# Recognizing a mixed polar and nonpolar surface on TusB

A surface that sets aromatic rings beside charged side chains and exposed backbone poses two chemical problems at once. A partner must fit the nonpolar groups closely enough to displace water, and it must compensate each polar group that it buries along the way. The site considered here, on the tRNA 5-methylaminomethyl-2-thiouridine synthase TusB, was of this kind, and its partner was a minibinder of 94 residues. No assay was performed: every structure and every effect on binding was a model's prediction.

Target sequence: MLHIIKSEAGFQQAKTYLKKGDDVLFVESACYLAMSVDTTQEWQCYFLEQDMDARGLVTEGRKSLQVTDFKGFVELTERHIASTTWD

Starting binder sequence: SLPITASITAGPDDVRVELTADGLTVALRALEVTPRNLTVDLIVTDADRPRPLYDLAPGQPLPPGAKDDPARVAAVMAEFAEEFLRRLVRKKRQ

Modelled complex:
């Protein structure tokens, strides 16, 4: 399943539903979670580059962060039968 | 081929793109335009479903010099909307 996270509150609600094989995409203000998210989980996480850039967030301090663009967002929607948005 | 119905507004304070095909609609409205970033209100609906598939306010890159040209902003939005719509139609038909 694809989980789209729009806020920190959205992520806190989503956490108990995340499973192996899920992809998690952080967008909008949820991009601030790039500073703290645990990337050693069974699910993969991505941060939308333009939302990161708009907030002055840089990934150079966290090499394991996966940053994607708008095309990558479209590709994520294709890899999953279903998606859920958390705000 | 896929017939696409398009509605495009490219005014100085109102840039919108709406593309529809096969009951799917990708609607974009420019929320904030900066030299390098375009924040859009993105709403994707399916006529067969009660709620939007996506309702987001994501950023996307903006080519240099586009921010002061509503027609170029609309063109960037339309290019994305068409690509997304075509992929959504393919997925729906599977």

In the starting complex, the binder's helix lay against the target's helix spanning Phe70 to Glu78. Binder residues 54 to 61, two strands and the loop between them, ran from the target's Ile4 and Lys6 to a second helix bearing Gln50 and Asp51. Each candidate carried one change and was compared with the reference, meaning the best design up to that point.

## The loop and helix facing target residues 70 to 74

The first candidate, P58V, altered a binder loop proline that rested on the target's Phe70. Its affinity was estimated to be close to that of the reference, and proline was kept. Valine touched both Phe70 and Leu48 of the target, and a few contacts formed elsewhere, but the binder's Leu56 and Ala57 lost some of theirs. The gains and losses may have cancelled.

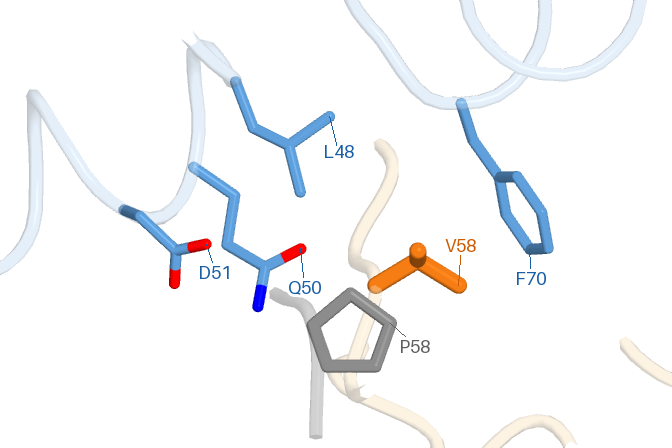
P58V beside target Leu48, Gln50, Asp51 and Phe70, with the old side chain in gray, the new one in orange and target residues in blue. Throughout, dashed lines are the polar contacts of just the one model drawn; only those that persist from model to model count as bonds in the text.

On the binder's helix, E83Y replaced a glutamate that only grazed the target's Lys71. The prediction was a large improvement, and this candidate became the reference. Tyrosine lay against both Lys71 and Val74 of the target. A lysine offers a run of methylene groups as well as a charge, and covering these and the nearby valine with a ring was probably worth more than a loosely placed carboxylate.

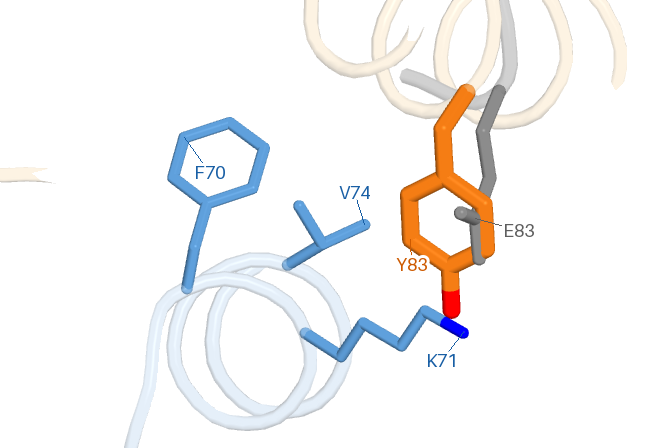
E83Y with target Phe70, Lys71 and Val74.

## The central strands and the end of the binder's helix

Y54A removed a ring from a binder strand, where it had contacted the target's Ile4, Phe73 and Thr77. Predicted binding dropped steeply, and the candidate could not be placed on the target with confidence. The tyrosine had bridged a strand and a helix of the target, a span that a methyl group presumably could not fill.

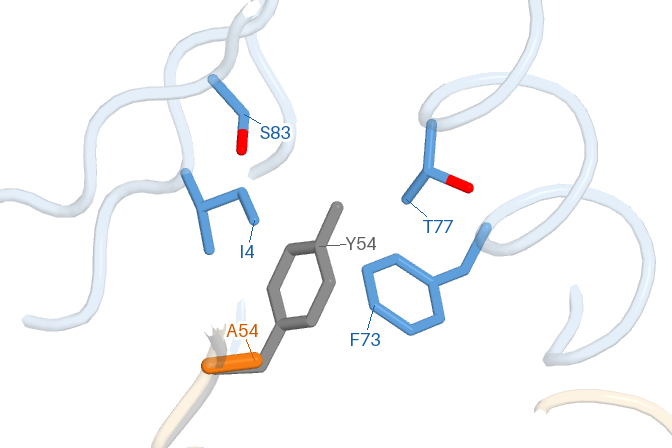
Y54A laid onto the earlier design's pose, with target Ile4, Phe73, Thr77 and Ser83.

G59L added a side chain to a strand glycine whose backbone formed a hydrogen bond with the target's Asp51. In the model, it was a major setback for binding. The hydrogen bond survived and leucine reached the target's Gln50, Asp51 and Ala54, while contacts with its Phe70 were reshuffled. These contacts did not explain the loss. Glycine may have allowed a backbone shape or a close approach that leucine strained.

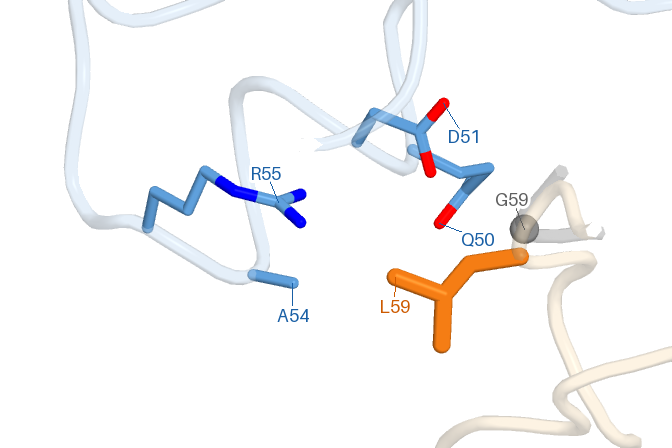
G59L with target Gln50, Asp51, Ala54 and Arg55.

L56R exchanged a strand leucine nestled among the target's Ile4, Lys6 and Phe73. Against the reference, computed affinity was far lower, and no reliable bound arrangement emerged. Arginine would have brought a long, positively charged side chain into a largely nonpolar space beside a lysine, probably a mismatch of both shape and charge.

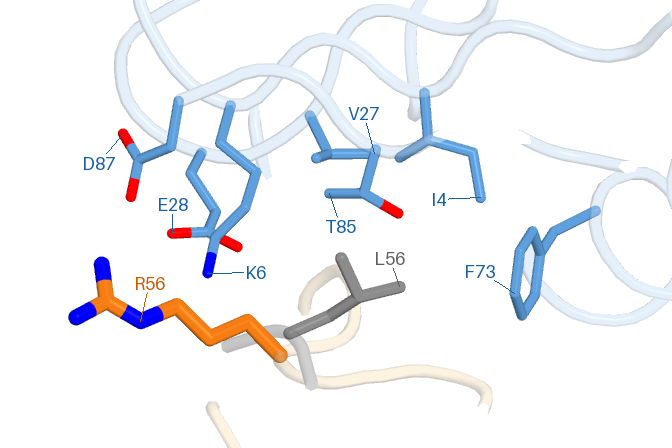
L56R laid onto the earlier design's pose, with target residues including Ile4, Lys6, Glu28 and Phe73.

Near the end of the binder's helix, K91Y replaced a lysine that donated hydrogen bonds to the backbone of the target's Thr77 and His80. The candidate was predicted to be a much poorer binder than the reference. Tyrosine merely brushed the target's Glu78, His80 and Ile81, and the binder's Tyr54 and Phe84 each lost an aromatic contact. An ammonium group suits the free carbonyls at the end of a helix, and the phenol apparently could not take over that role.

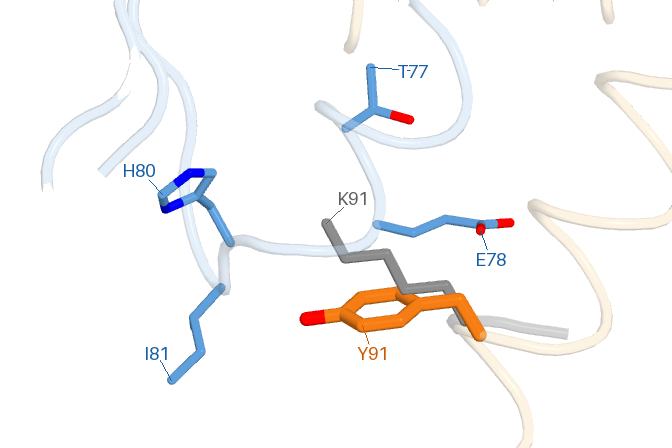
K91Y with target Thr77, Glu78, His80 and Ile81.

L56P returned to the binder leucine that met the target's Ile4, Lys6 and Phe73. Affinity was estimated to be far below that of the reference, and the model found no dependable way to seat the binder. Proline lacks an amide hydrogen and may have distorted the strand. Since arginine had also fared badly, the loss of leucine's nonpolar fit was a plausible shared cause.

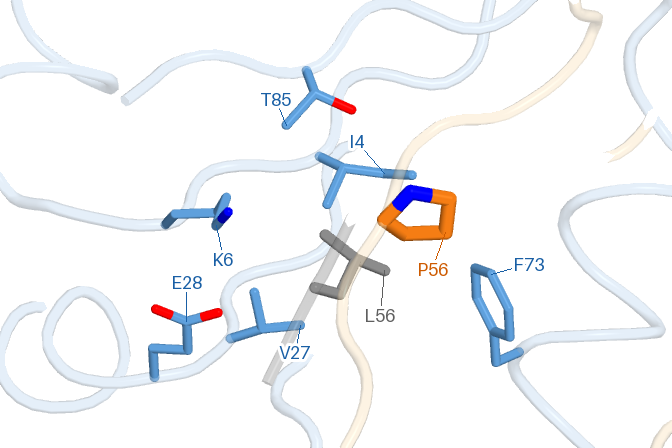
L56P with target Ile4, Lys6, Val27, Glu28, Phe73 and Thr85.

## The flank around the target's Gln50

N37V, made in a reference that still carried only E83Y, changed a strand asparagine in glancing contact with the target's Gln50 and Ala54. The model indicated a probable improvement, and the change was carried forward. Valine settled against the target's Gln50 and Asp53, and the neighboring binder residue Arg36 formed a salt bridge with Asp53, although the binder's Phe84 left the target's Phe70. Valine favors strand geometry, so it may have steadied this segment as well as adding contact.

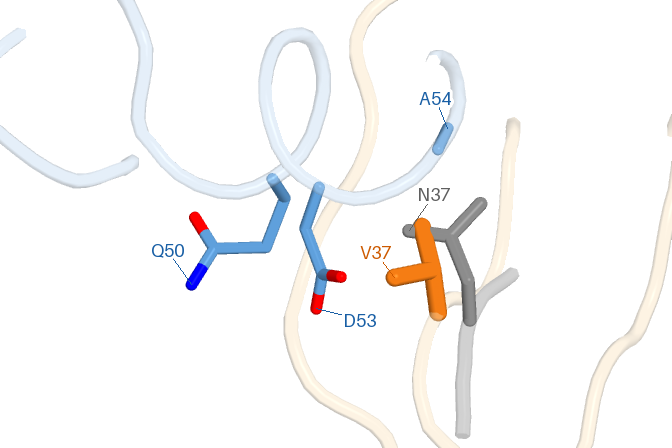
N37V with target Gln50, Asp53 and Ala54.

Q60L replaced a strand glutamine that scarcely reached the target's Gln50. Predicted binding rose, and the reference now held E83Y/N37V/Q60L. Leucine lay on the target's Phe70, the binder's Phe84 regained its contact with that ring, and the binder's Phe80 met the target's Lys71. The likely benefit was a more complete nonpolar enclosure of Phe70.

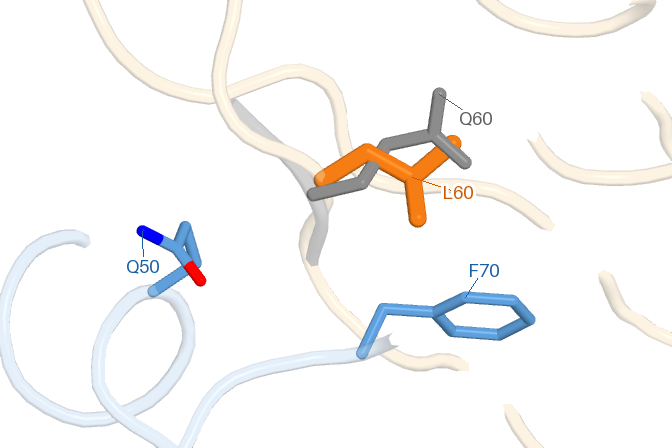
Q60L with target Gln50 and Phe70.

## From the edges of the site to its aromatic center

K91V put a short, branched side chain in place of the lysine bonded to the target backbone at Thr77 and His80. Introduced into the reference, it was a large predicted setback. Valine touched the target's Glu78 but could not make those hydrogen bonds, and three packing contacts elsewhere lapsed. Together with the tyrosine result, this suggested that the position depended on lysine's reach and polar tip.

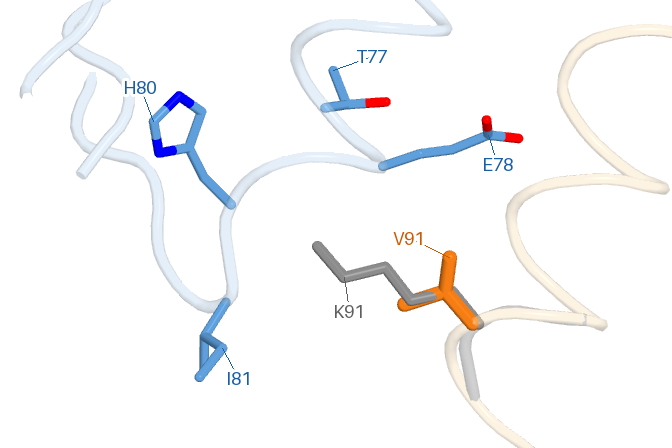
K91V with target Thr77, Glu78, His80 and Ile81.

V37W enlarged the binder valine that sat against the target's Gln50 and Asp53. Modelled affinity was lower than that of the reference, so valine stayed. Tryptophan kept the contact with Gln50 but traded Asp53 for Ala54, and the salt bridge from the binder's Arg36 disappeared. The bulky indole may have disturbed the arrangement that let those charges pair.

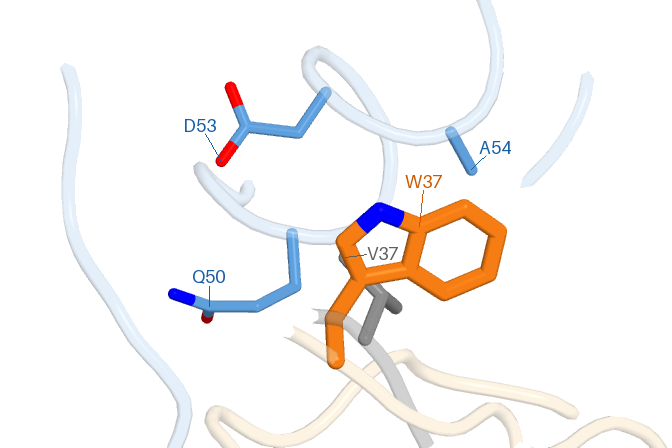
V37W with target Gln50, Asp53 and Ala54.

Y54S changed the tyrosine that covered the target's Ile4, Phe73 and Thr77 and, in this reference, also formed a hydrogen bond with its Ser83. The candidate was expected to be a far poorer binder. Serine made no lasting contact with the target, and new contacts from the binder's Leu42 and Tyr83 did not make up the difference. As with alanine, the missing ring was the likely cause, since a hydroxyl on so short a side chain could replace neither its surface nor its reach.

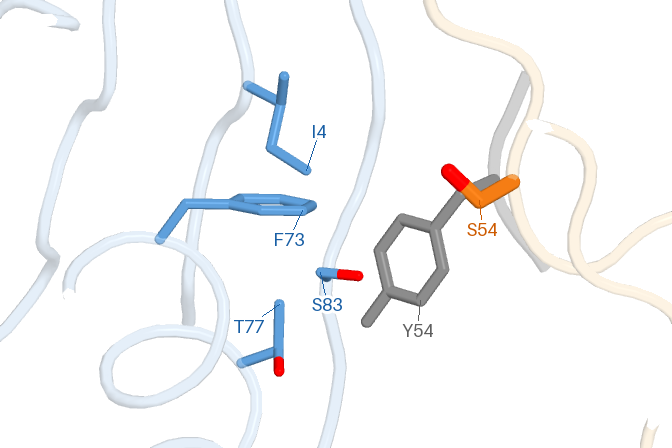
Y54S with target Ile4, Phe73, Thr77 and Ser83.

## The side chains surrounding the target's Phe70

L42S altered a binder strand leucine that leaned on the target's Phe70. Affinity was estimated to be lower than that of the reference. Serine had no persistent partner on the target, and the binder's Pro58 also slipped away from Phe70, which probably left the ring less well covered.

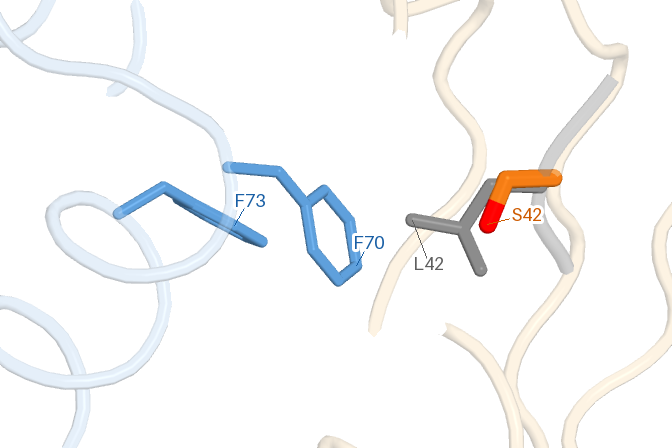
L42S with target Phe70 and Phe73.

F80K replaced a phenylalanine on the binder's helix that contacted the target's Phe70 and Lys71. The predicted effect was a wash, and phenylalanine was retained. Lysine still lay against Phe70, although the Lys71 contact was lost, as was that between the binder's Pro58 and Phe70. The new side chain's methylene groups may have supplied enough nonpolar surface while its charge stayed in water.

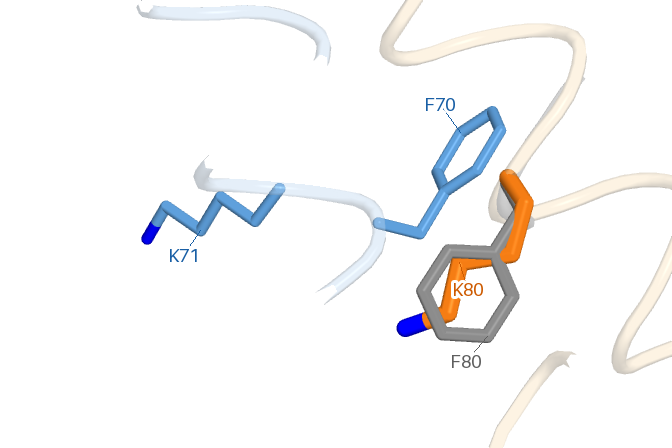
F80K with target Phe70 and Lys71.

P58H placed an imidazole at the loop position where proline met the target's Phe70. Computed binding fell sharply. Histidine contacted the target's Leu48, Phe70 and Phe73, but the binder's Leu56 left Ile4 and Phe73 for the target's Val27, and the binder's Leu42 shifted from Phe70 to Phe73. Valine had been tolerated here despite loosening Leu56, so the larger, more polar histidine probably disturbed the packing further, notably around Phe73.

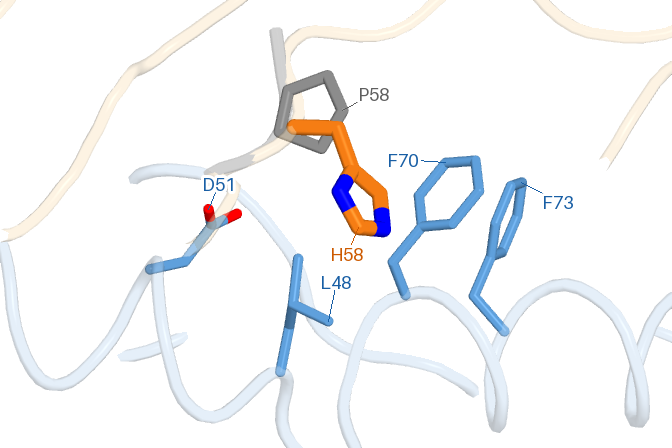
P58H with target Leu48, Asp51, Phe70 and Phe73.

## Charged binder residues near the target's Glu78 and Lys6

R90L changed an arginine on the binder's helix that only skimmed the target's Glu78. It was modelled as neutral for binding and was not adopted. Leucine made no sustained contact with the target, which suggested that neither side chain contributed much.

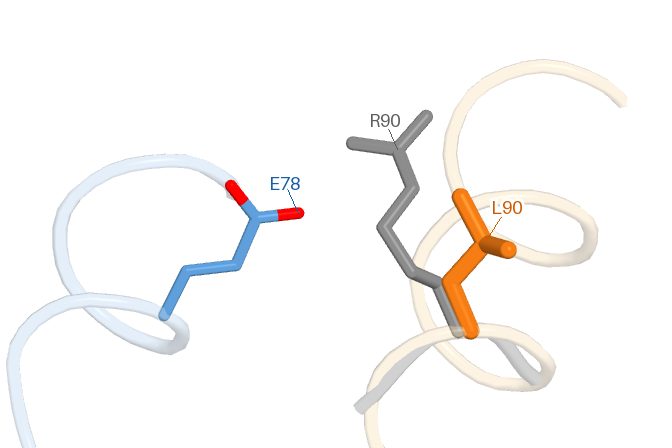
R90L with target Glu78.

D55L replaced a strand aspartate joined to the target's Lys6 by a backbone hydrogen bond. Predicted affinity was similar to that of the reference, which stayed as it was. Leucine preserved the bond, presumably because a main-chain interaction asked little of this side chain.

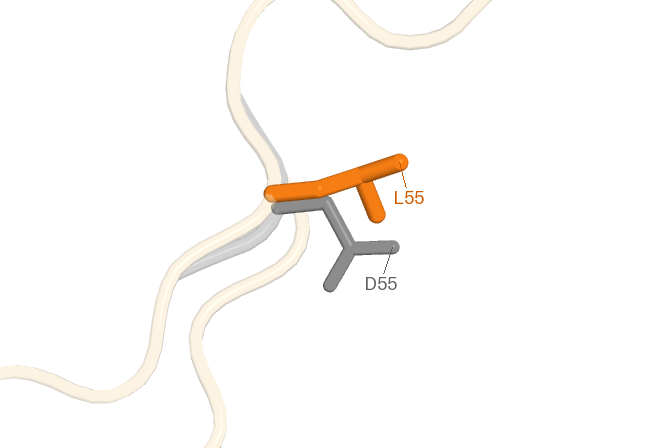
D55L, with no target residue near enough to be drawn.

## The interface as a whole

The best design carried N37V/Q60L/E83Y. It was predicted to bind far better than the starting design, and its interface was modelled with confidence.

Final binder sequence: SLPITASITAGPDDVRVELTADGLTVALRALEVTPRVLTVDLIVTDADRPRPLYDLAPGLPLPPGAKDDPARVAAVMAEFAEYFLRRLVRKKRQ

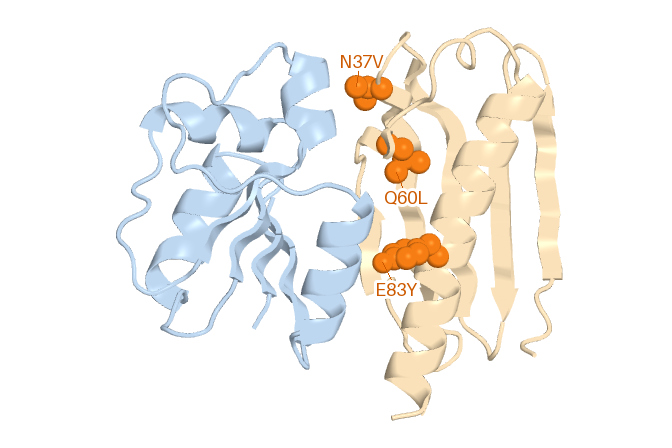
The final complex, with the target in pale blue, the binder in pale orange and the side chains changed by N37V/Q60L/E83Y as orange spheres.

The predictions favored a closely fitted nonpolar center. The binder's Tyr54 and Leu56 covered the target's Ile4 and Phe73, leucines at binder positions 42 and 60 helped enclose the target's Phe70, and a tyrosine at 83 lay over the target's Lys71 and Val74. At the edges, they favored lysine at binder position 91, bonded to the target's backbone, and a compact valine at 37, beside the salt bridge from the binder's Arg36 to the target's Asp53. Binder positions 55, 80 and 90 each tolerated the one replacement tried.

The predictions argued against small side chains at binder position 54, arginine or proline at 56, serine at 42 and the loss of lysine at 91. They also disfavored extra bulk in place of the binder's Val37, Pro58 or Gly59, although valine was tolerated at 58. Histidine at 58 and leucine at 59 each touched more of the target while lowering predicted affinity, so added contact appeared useful only where the surrounding interface could accommodate it.